Client: Which surface of the target does this nanobody cover? The target is a GYD domain-containing protein from Alphaproteobacteria.

Target sequence: MYATSADWSFDSKPDFPDLDNFIANLKAAGAINWHYVMTSETTARTMIVWPDKETAHKALSMVRDDAEATTAQKITSTCEGEIVAGF

Starting nanobody: QLQLVESGGGLVQAGGSMRLSCAASGTDLIYEMGWHRQAPGKQRELVAKIRWMGSYYDDSVKGRFTISRDNTKNTVYLQMNSLKVEDTAVYYCAAILLRNSDYYYWGQGTQVTVSS

Modelled complex:
Amino acid sequence: MYATSADWSFDSKPDFPDLDNFIANLKAAGAINWHYVMTSETTARTMIVWPDKETAHKALSMVRDDAEATTAQKITSTCEGEIVAGF
Amino acid sequence: QLQLVESGGGLVQAGGSMRLSCAASGTDLIYEMGWHRQAPGKQRELVAKIRWMGSYYDDSVKGRFTISRDNTKNTVYLQMNSLKVEDTAVYYCAAILLRNSDYYYWGQGTQVTVSS
Repeated sequence: MYATSADWSFDSKPDFPDLDNFIANLKAAGAINWHYVMTSETTARTMIVWPDKETAHKALSMVRDDAEATTAQKITSTCEGEIVAGF
Repeated sequence: QLQLVESGGGLVQAGGSMRLSCAASGTDLIYEMGWHRQAPGKQRELVAKIRWMGSYYDDSVKGRFTISRDNTKNTVYLQMNSLKVEDTAVYYCAAILLRNSDYYYWGQGTQVTVSS
């Protein structure tokens, strides 16, 4: 399995105008889970688990571009890698 | 293959309203659906589009047009209010698949005519 993460910054906690649709499409694209974590009043981290790197890379750039375009958030960093331990 | 079928066009007086529909058929995951229009002698231009998180509008239609979707029917709608004569065009449904983001799928188009 493969994990992807992004850090986000914003002026205030963003609204998610169509979150249910976003989650449904993300699942249909092969994501195993998705978490949005408030890391401060003006920052957050997203974490997604995928079955493999190929599945993640098919969807990830479009998902990130859509989020930056439609929410008042900007990506400040990303990381990704193979999951070697977990449950 | 993805097929797009538009409906809802016709003749309307200026200041009036009209709703366009576009039904998509196929099993591929759609990333974007939207509407473009082409007036006589002009190039096709974006009107509105909807992606997974939200919607985008050309400045000329903001506040007058609303794009929405019904995911249970794989259908998008364009509600057009406060129509102007300059909104007269052929309106084309368009879609982008997640699998092939460089390729637009197009419907046949539907004529919208706004009379003064």

Consultant: It covers two helical stretches and a neighbouring loop, where hydrophobic side chains lie among aspartates and asparagines. All structures and binding effects here are computed predictions, not measurements. Numbering runs sequentially along each chain, without an antibody scheme, and mutated residues are always the binder's.

Client: Binder Tyr31 in CDR1 touches target Met62 and Asp66. In CDR2, Trp52 meets target Asn25 and Val63, and Met53 meets target Phe22, Asp66 and Ala67. Is p.Tyr31Thr with p.Trp52Asn and p.Met53Lys stronger, weaker or unchanged?

Consultant: Much weaker in the prediction, with no reliable bound arrangement. Losing three large, mostly nonpolar side chains probably strips the interface, though their effects can't be separated.

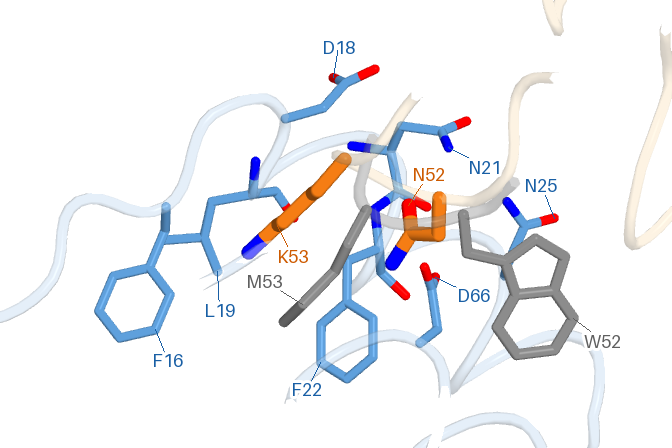
Mutations p.Trp52Asn and p.Met53Lys laid onto the earlier pose, with old side chains gray, new ones orange, and target residues, including Phe22, Asn25 and Asp66, blue. Each close-up shows one of several predicted models, with close polar atoms joined by dashes; some don't hold up in repeat predictions, and the text doesn't count them.

Client: Binder Leu98 in CDR3 rests on target Ala59 and Met62. Does p.Leu98Ile, with p.Trp52Gln and p.Met53Leu, make the association less stable?

Consultant: Yes, far less stable as modelled, and no convincing complex forms. Glutamine may be unable to replace tryptophan's broad ring, but that change isn't isolated.

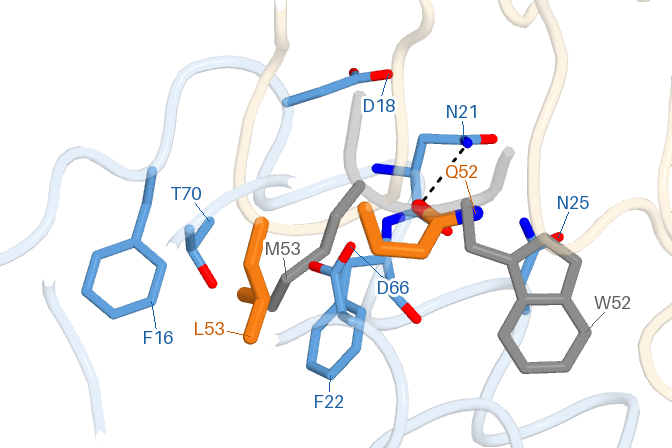
Mutations p.Trp52Gln and p.Met53Leu near target Phe22, Asn25 and Asp66.

Client: I'm considering ordering p.Met53Leu alone. Does it bind better or worse than the start?

Consultant: Better; predicted binding improves, making this the current lead. Leu53 keeps the packing against target Phe22 and Ala67 and the backbone hydrogen bond to Asp66, and reaches Thr70. A less flexible hydrophobic side chain may settle there more readily.

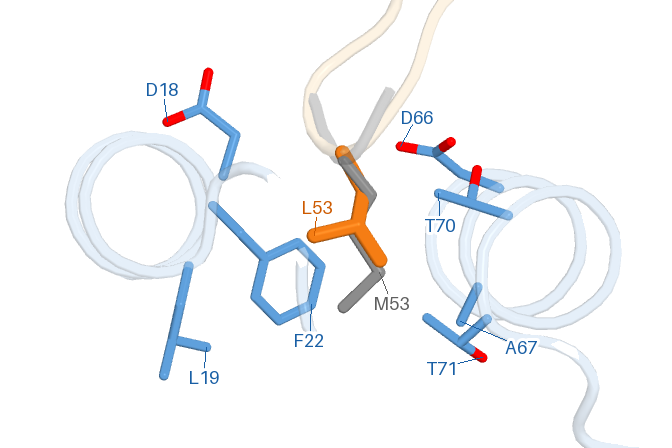
Mutation p.Met53Leu among target Phe22, Ala67 and Thr70.

Client: Leu98 now lies against target Ala29 and Ala59. Does p.Leu98Ile outperform the current lead?

Consultant: No, it's predicted to underperform. Ile98 retains only target Ala59, and although binder Tyr31 gains contact with target Asp66, binder Tyr56 leaves target Ala69. Branching nearer the backbone probably stops the side chain from spanning both helices.

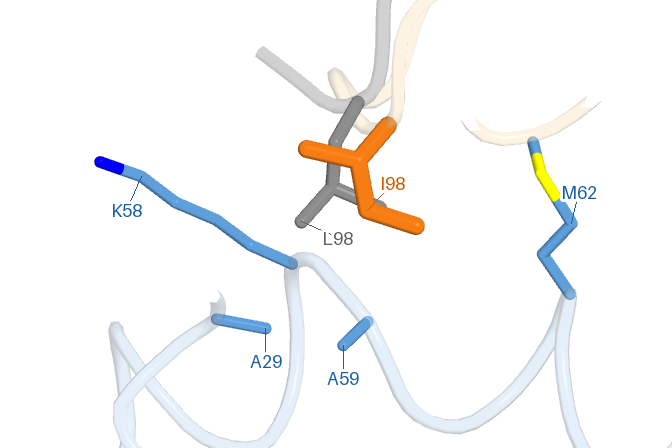
Mutation p.Leu98Ile beside target Ala29 and Ala59.

Client: Binder Leu29 in CDR1 covers target Ala28 and Ala29, while Gly54 in CDR2 grazes target Asp66 and Thr70. Tighter or looser after p.Leu29Lys, p.Gly54Tyr and p.Leu98Met?

Consultant: Far looser by prediction, without a dependable placement. A charge over the alanines or a ring where glycine leaves little room could each contribute.

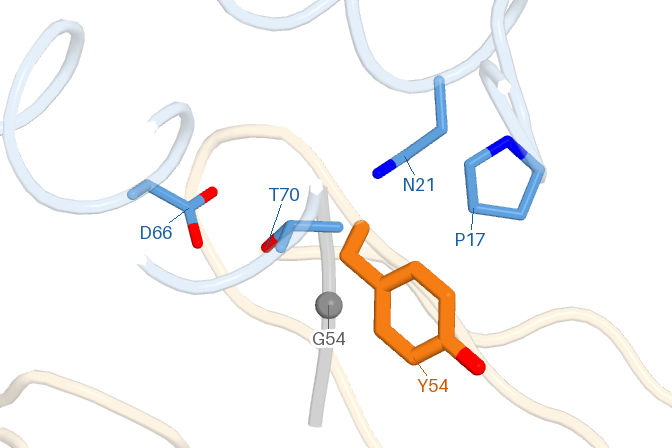
Mutation p.Gly54Tyr near target Asp66 and Thr70.

Client: Leu53 sits against target Phe22, Ala67 and Thr70. How would you sort p.Leu53Thr: stronger, weaker or no change?

Consultant: A much weaker predicted binder. This one mutation leaves no credible complex, suggesting that threonine is too small and polar for that hydrophobic patch.

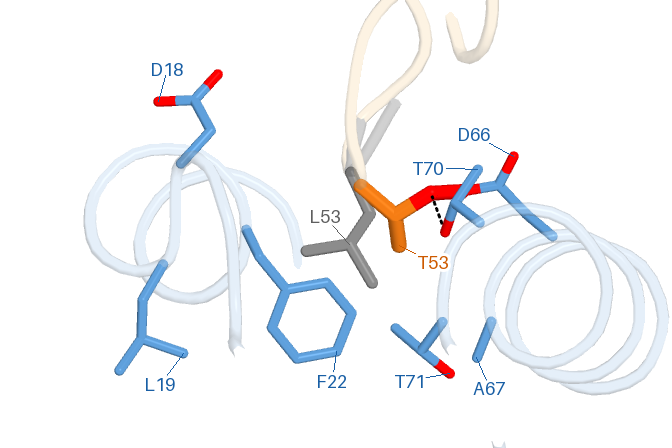
Mutation p.Leu53Thr with target Phe22, Ala67 and Thr70.

Client: Binder Tyr56 in CDR2 hydrogen-bonds to target Asp66 and Thr70. Do p.Gly54Asn and p.Tyr56Leu destabilize the association?

Consultant: Yes, the computed association is far less stable, and its geometry is uncertain. Leucine can't make the hydroxyl's bonds, and the loop may also need glycine's flexibility.

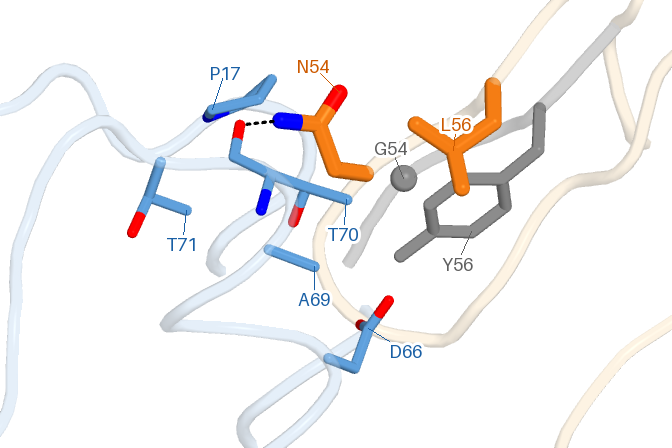
Mutations p.Gly54Asn and p.Tyr56Leu near target Asp66, Ala69 and Thr70.

Client: Tyr31 bonds to the backbone of target Met62, and Trp52 now contacts target Phe22, Asn25, Leu26 and Val63. Would ordering p.Tyr31Arg with p.Trp52Leu get me better or worse binding?

Consultant: Worse; expected binding drops sharply, and no trustworthy arrangement emerges. Removing both aromatic rings likely sacrifices packing across the two helices.

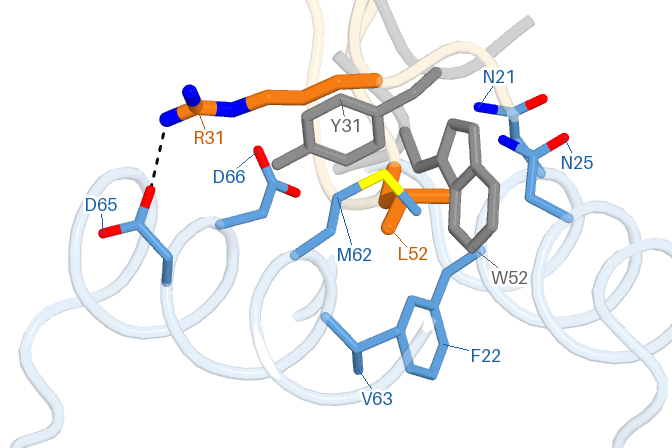
Mutations p.Trp52Leu and p.Tyr31Arg near target Phe22, Met62 and Val63.

Client: Binder Arg51 in CDR2 leans on target Asp66. Does p.Arg51Glu with p.Leu53Pro beat the current lead?

Consultant: No, it falls far behind in the prediction and can't be placed reliably. Glutamate may repel the aspartate, while proline lacks a backbone NH and could disrupt position 53's hydrogen bond to it.

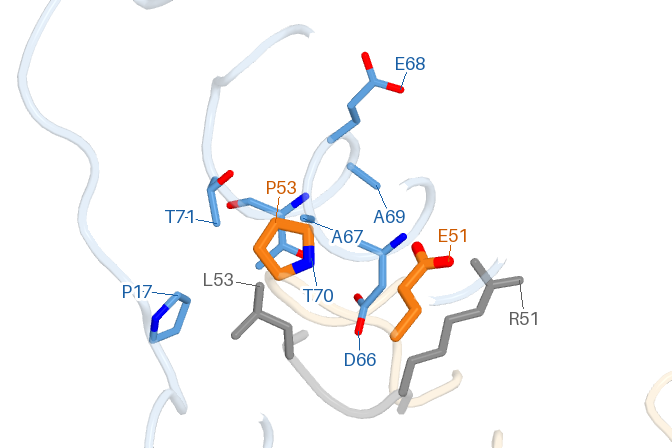
Mutations p.Leu53Pro and p.Arg51Glu laid onto the earlier pose, by target Asp66 and Ala67.

Client: Binder Asn100 in CDR3 has no lasting target contact. Is binding tighter or looser with p.Asn100Asp and p.Leu53Ile?

Consultant: Tighter, as modelled, so both enter the current lead. Ile53 nestles against target Phe22, Asp66 and Ala67. Binder Gly54 gains a backbone hydrogen bond to target Asp66, and framework Asn71 gains packing against target Asn21. Asp100 still makes no steady contact. CDR2 may sit better, but neither mutation can take sole credit.

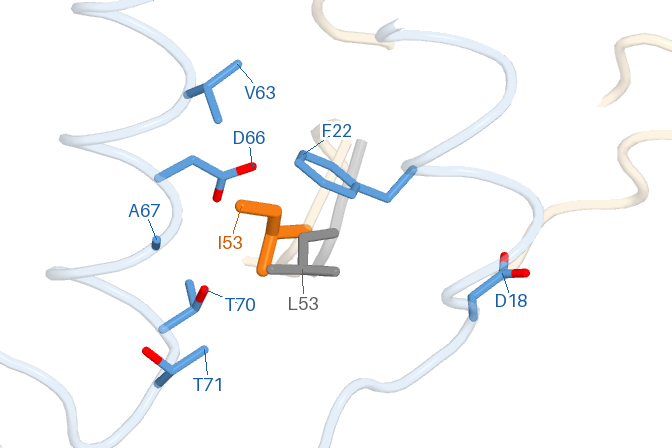
Mutation p.Leu53Ile among target Phe22, Asp66 and Ala67.

Client: Tyr56 now bonds to target Asp66 and lies along Ala69 and Thr70. Which bin for p.Ile53Lys with p.Tyr56Asp: stronger, weaker or unchanged?

Consultant: Weaker, by a wide predicted margin, with no clear binding mode. Lysine would bring charge into a hydrophobic patch, and aspartate would face the like charge of target Asp66.

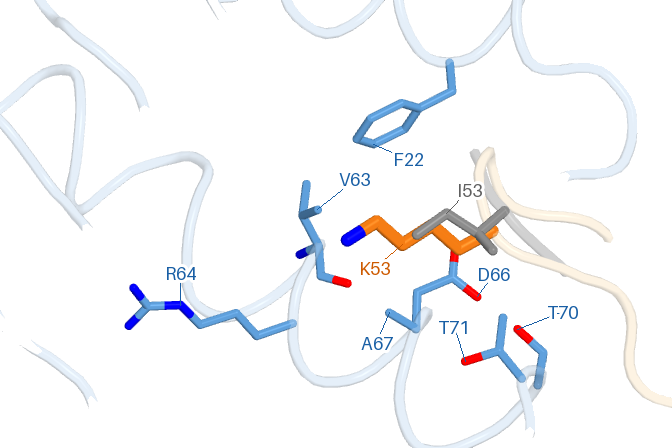
Mutation p.Ile53Lys laid onto the earlier pose, near target Phe22, Asp66 and Ala67.

Client: Leu29 still covers target Ala28 and Ala29, and Ile53 meets target Phe22. Is the complex less stable with p.Leu29Met and p.Ile53Glu?

Consultant: Yes, it's predicted to be much less stable, and its contacts can't be assigned. I suspect the glutamate, caught between a nonpolar ring and target Asp66, although the methionine may contribute.

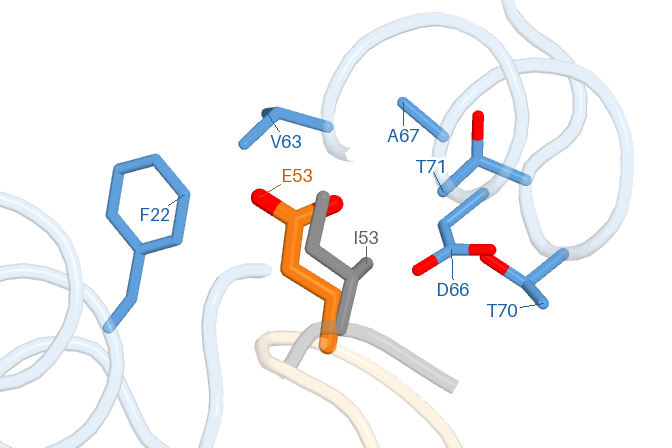
Mutation p.Ile53Glu beside target Phe22 and Asp66.

Client: Trp52 now touches target Asn25, Leu26, Ala29 and Val63, while binder Arg51 and Tyr56 meet target Asp66. Before I order p.Arg51Asn, p.Trp52Gln and p.Tyr56Thr together, is that better or worse?

Consultant: Far worse; computed binding drops, and the nanobody finds no definite position. These smaller polar side chains probably leave too much of the helical surface uncovered.

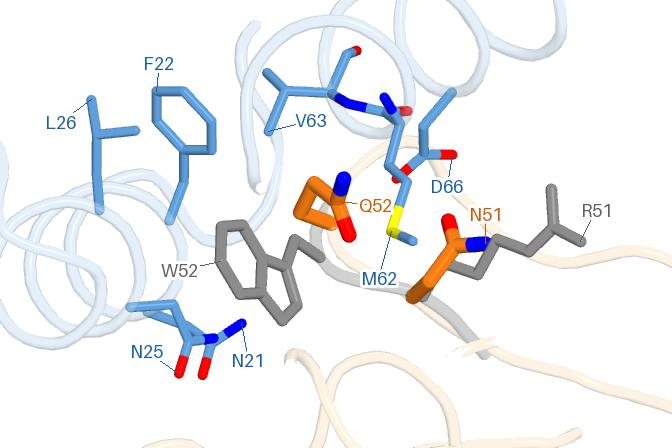
Mutations p.Trp52Gln and p.Arg51Asn laid onto the earlier pose, near target Asn25, Val63 and Asp66.

Client: Tyr31 contacts target Met62, whereas binder Arg99 and Tyr103 in CDR3 have no steady target partners. Does combining p.Tyr31Phe, p.Arg99Tyr and p.Tyr103Pro outperform the current lead?

Consultant: No, it underperforms in the model. Phe31 loses the hydrogen bond but touches target Met62, Val63 and Asp66. Tyr99 bonds to target Ala29's backbone and meets Lys58. However, binder Tyr56 loses its bond to target Asp66, and binder Ser101 leaves target Met62. Those losses, or proline reshaping CDR3, may outweigh the gains.

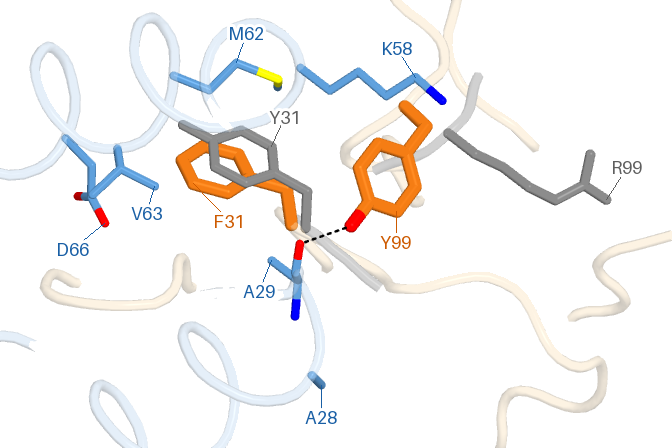
Mutations p.Tyr31Phe and p.Arg99Tyr with target Ala29, Lys58 and Met62.

Client: Back to Leu29 on the target's alanines, Arg51 on its Asp66 and Trp52 across its helices. Tighter or looser after p.Leu29Ile, p.Arg51Gly and p.Trp52Tyr?

Consultant: Much looser is the prediction, with no well-defined complex. Tyrosine may not fill tryptophan's space, and glycine could slacken the loop.

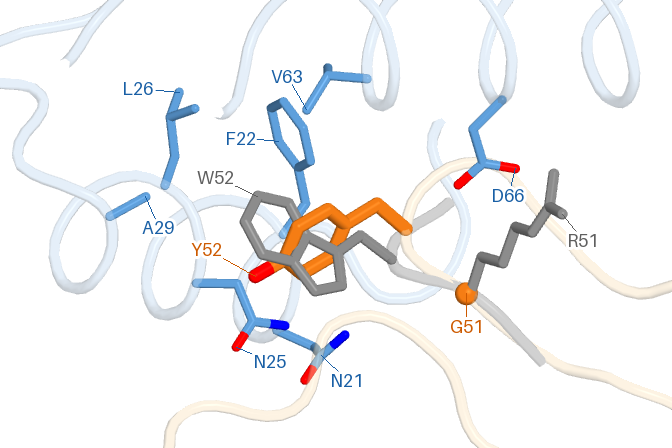
Mutations p.Trp52Tyr and p.Arg51Gly laid onto the earlier pose, near target Asn25, Leu26 and Asp66.

Client: Binder Ser101 in CDR3 touches target Met62. Do p.Trp52Leu, p.Ile53Leu and p.Ser101Tyr make a stronger, weaker or equivalent binder?

Consultant: A far weaker one as computed, lacking a reliable fit. Leucine is already tolerated at 53, so the lost ring at 52 or added bulk at 101 seems likelier to blame.

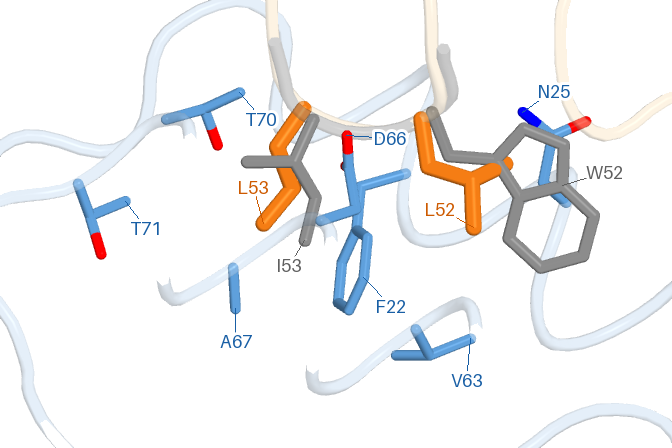
Mutations p.Trp52Leu and p.Ile53Leu near target Phe22, Asn25 and Val63.

Client: Binder Ser55 in CDR2 only brushes target Thr70. Does association become less stable with p.Arg51Phe, p.Trp52Tyr and p.Ser55Gly?

Consultant: Yes, expected stability falls steeply, leaving the arrangement unresolved. The variant removes a positive charge beside target Asp66 and shrinks the ring at 52, and either could matter.

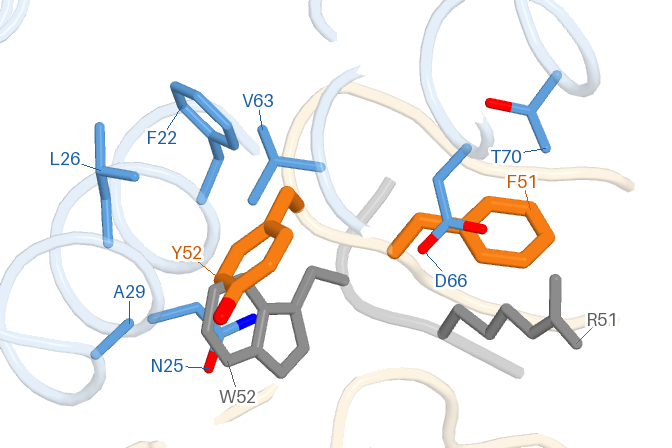
Mutations p.Trp52Tyr and p.Arg51Phe near target Leu26, Val63 and Asp66.

Client: Tyr31 still bonds to target Met62, Ile53 contacts target Phe22, Asp66 and Ala67, and binder Arg99 remains unengaged. If I order p.Tyr31Phe, p.Ile53Leu and p.Arg99Gly, is binding better or worse?

Consultant: Better; predicted binding improves, and all three join the current lead. Phe31 spreads over target Met62, Val63 and Asp66, Leu53 adds target Thr70, and Gly99 skims target Lys58 and Met62. Binder Trp52 regains target Phe22, while binder Gly54, Tyr56 and Asn71 each lose a contact. Broader hydrophobic packing may explain the gain, but no mutation is isolated.

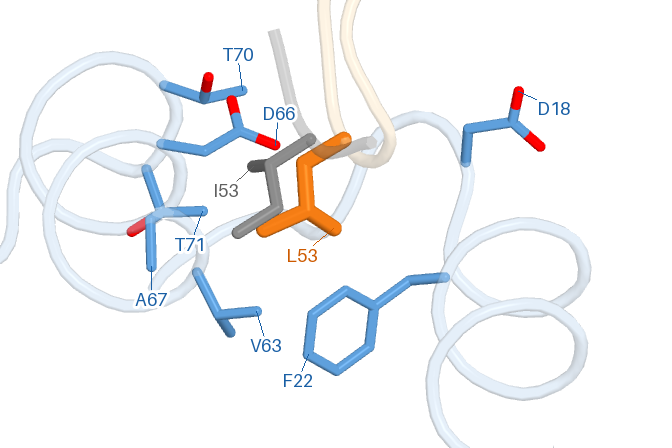
Mutation p.Ile53Leu among target Phe22, Ala67 and Thr70.

Client: Binder Ile30 in CDR1 just reaches target Asn25, and Ile96 in CDR3 just reaches target Met62. Does p.Ile30Phe with p.Phe31Tyr and p.Ile96Leu outperform the current lead?

Consultant: No, it's predicted to underperform badly. Phe30 has no steady contact, Tyr31 keeps the ring's packing and adds hydrogen bonds to target Met62 and Asp66, and Leu96 settles on target Met62 as binder Ser101 leaves it. These contacts don't explain so large a drop.

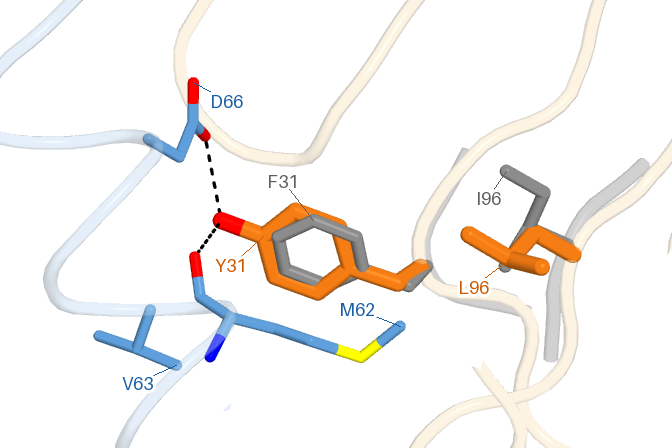
Mutations p.Phe31Tyr and p.Ile96Leu beside target Met62, Val63 and Asp66.

Client: Which design is best overall?

Consultant: The one carrying p.Tyr31Phe, p.Met53Leu, p.Arg99Gly and p.Asn100Asp. Its predicted binding is far better than the start's, with moderate confidence in the interface.

Final sequence: QLQLVESGGGLVQAGGSMRLSCAASGTDLIFEMGWHRQAPGKQRELVAKIRWLGSYYDDSVKGRFTISRDNTKNTVYLQMNSLKVEDTAVYYCAAILLGDSDYYYWGQGTQVTVSS

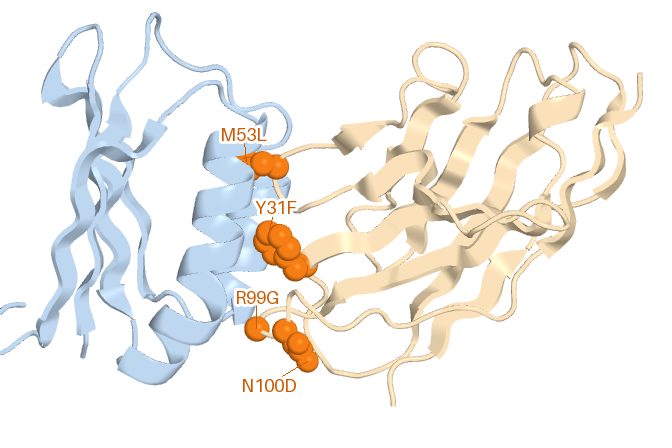
The whole final complex, with the target pale blue, the binder pale orange and side chains differing from the start as orange spheres.

Client: So what does this target want from a binder?

Consultant: The predictions favor a hydrophobic centre in CDR2. Binder Trp52 spans target Phe22, Asn25, Leu26 and Val63, and leucine or isoleucine at 53 covers target Phe22 and Ala67. Both positions make backbone hydrogen bonds to target Asp66, with binder Arg51 alongside.

Around that centre, they favor an aromatic ring at 31 over target Met62, leucine at 29 on target Ala28 and Ala29, and leucine at 98 bridging target Ala29 and Ala59. Binder Ser101 also touches target Met62, and framework Arg69, never varied, forms a salt bridge with target Asp18.

The clearest things to avoid are threonine at 53 and isoleucine at 98, each of which lowers predicted binding alone. Every variant that replaces binder Trp52, Arg51, Gly54, Tyr56 or Leu29, or puts a charge or proline at 53, is predicted to fare far worse, although that evidence comes entirely from combined mutations.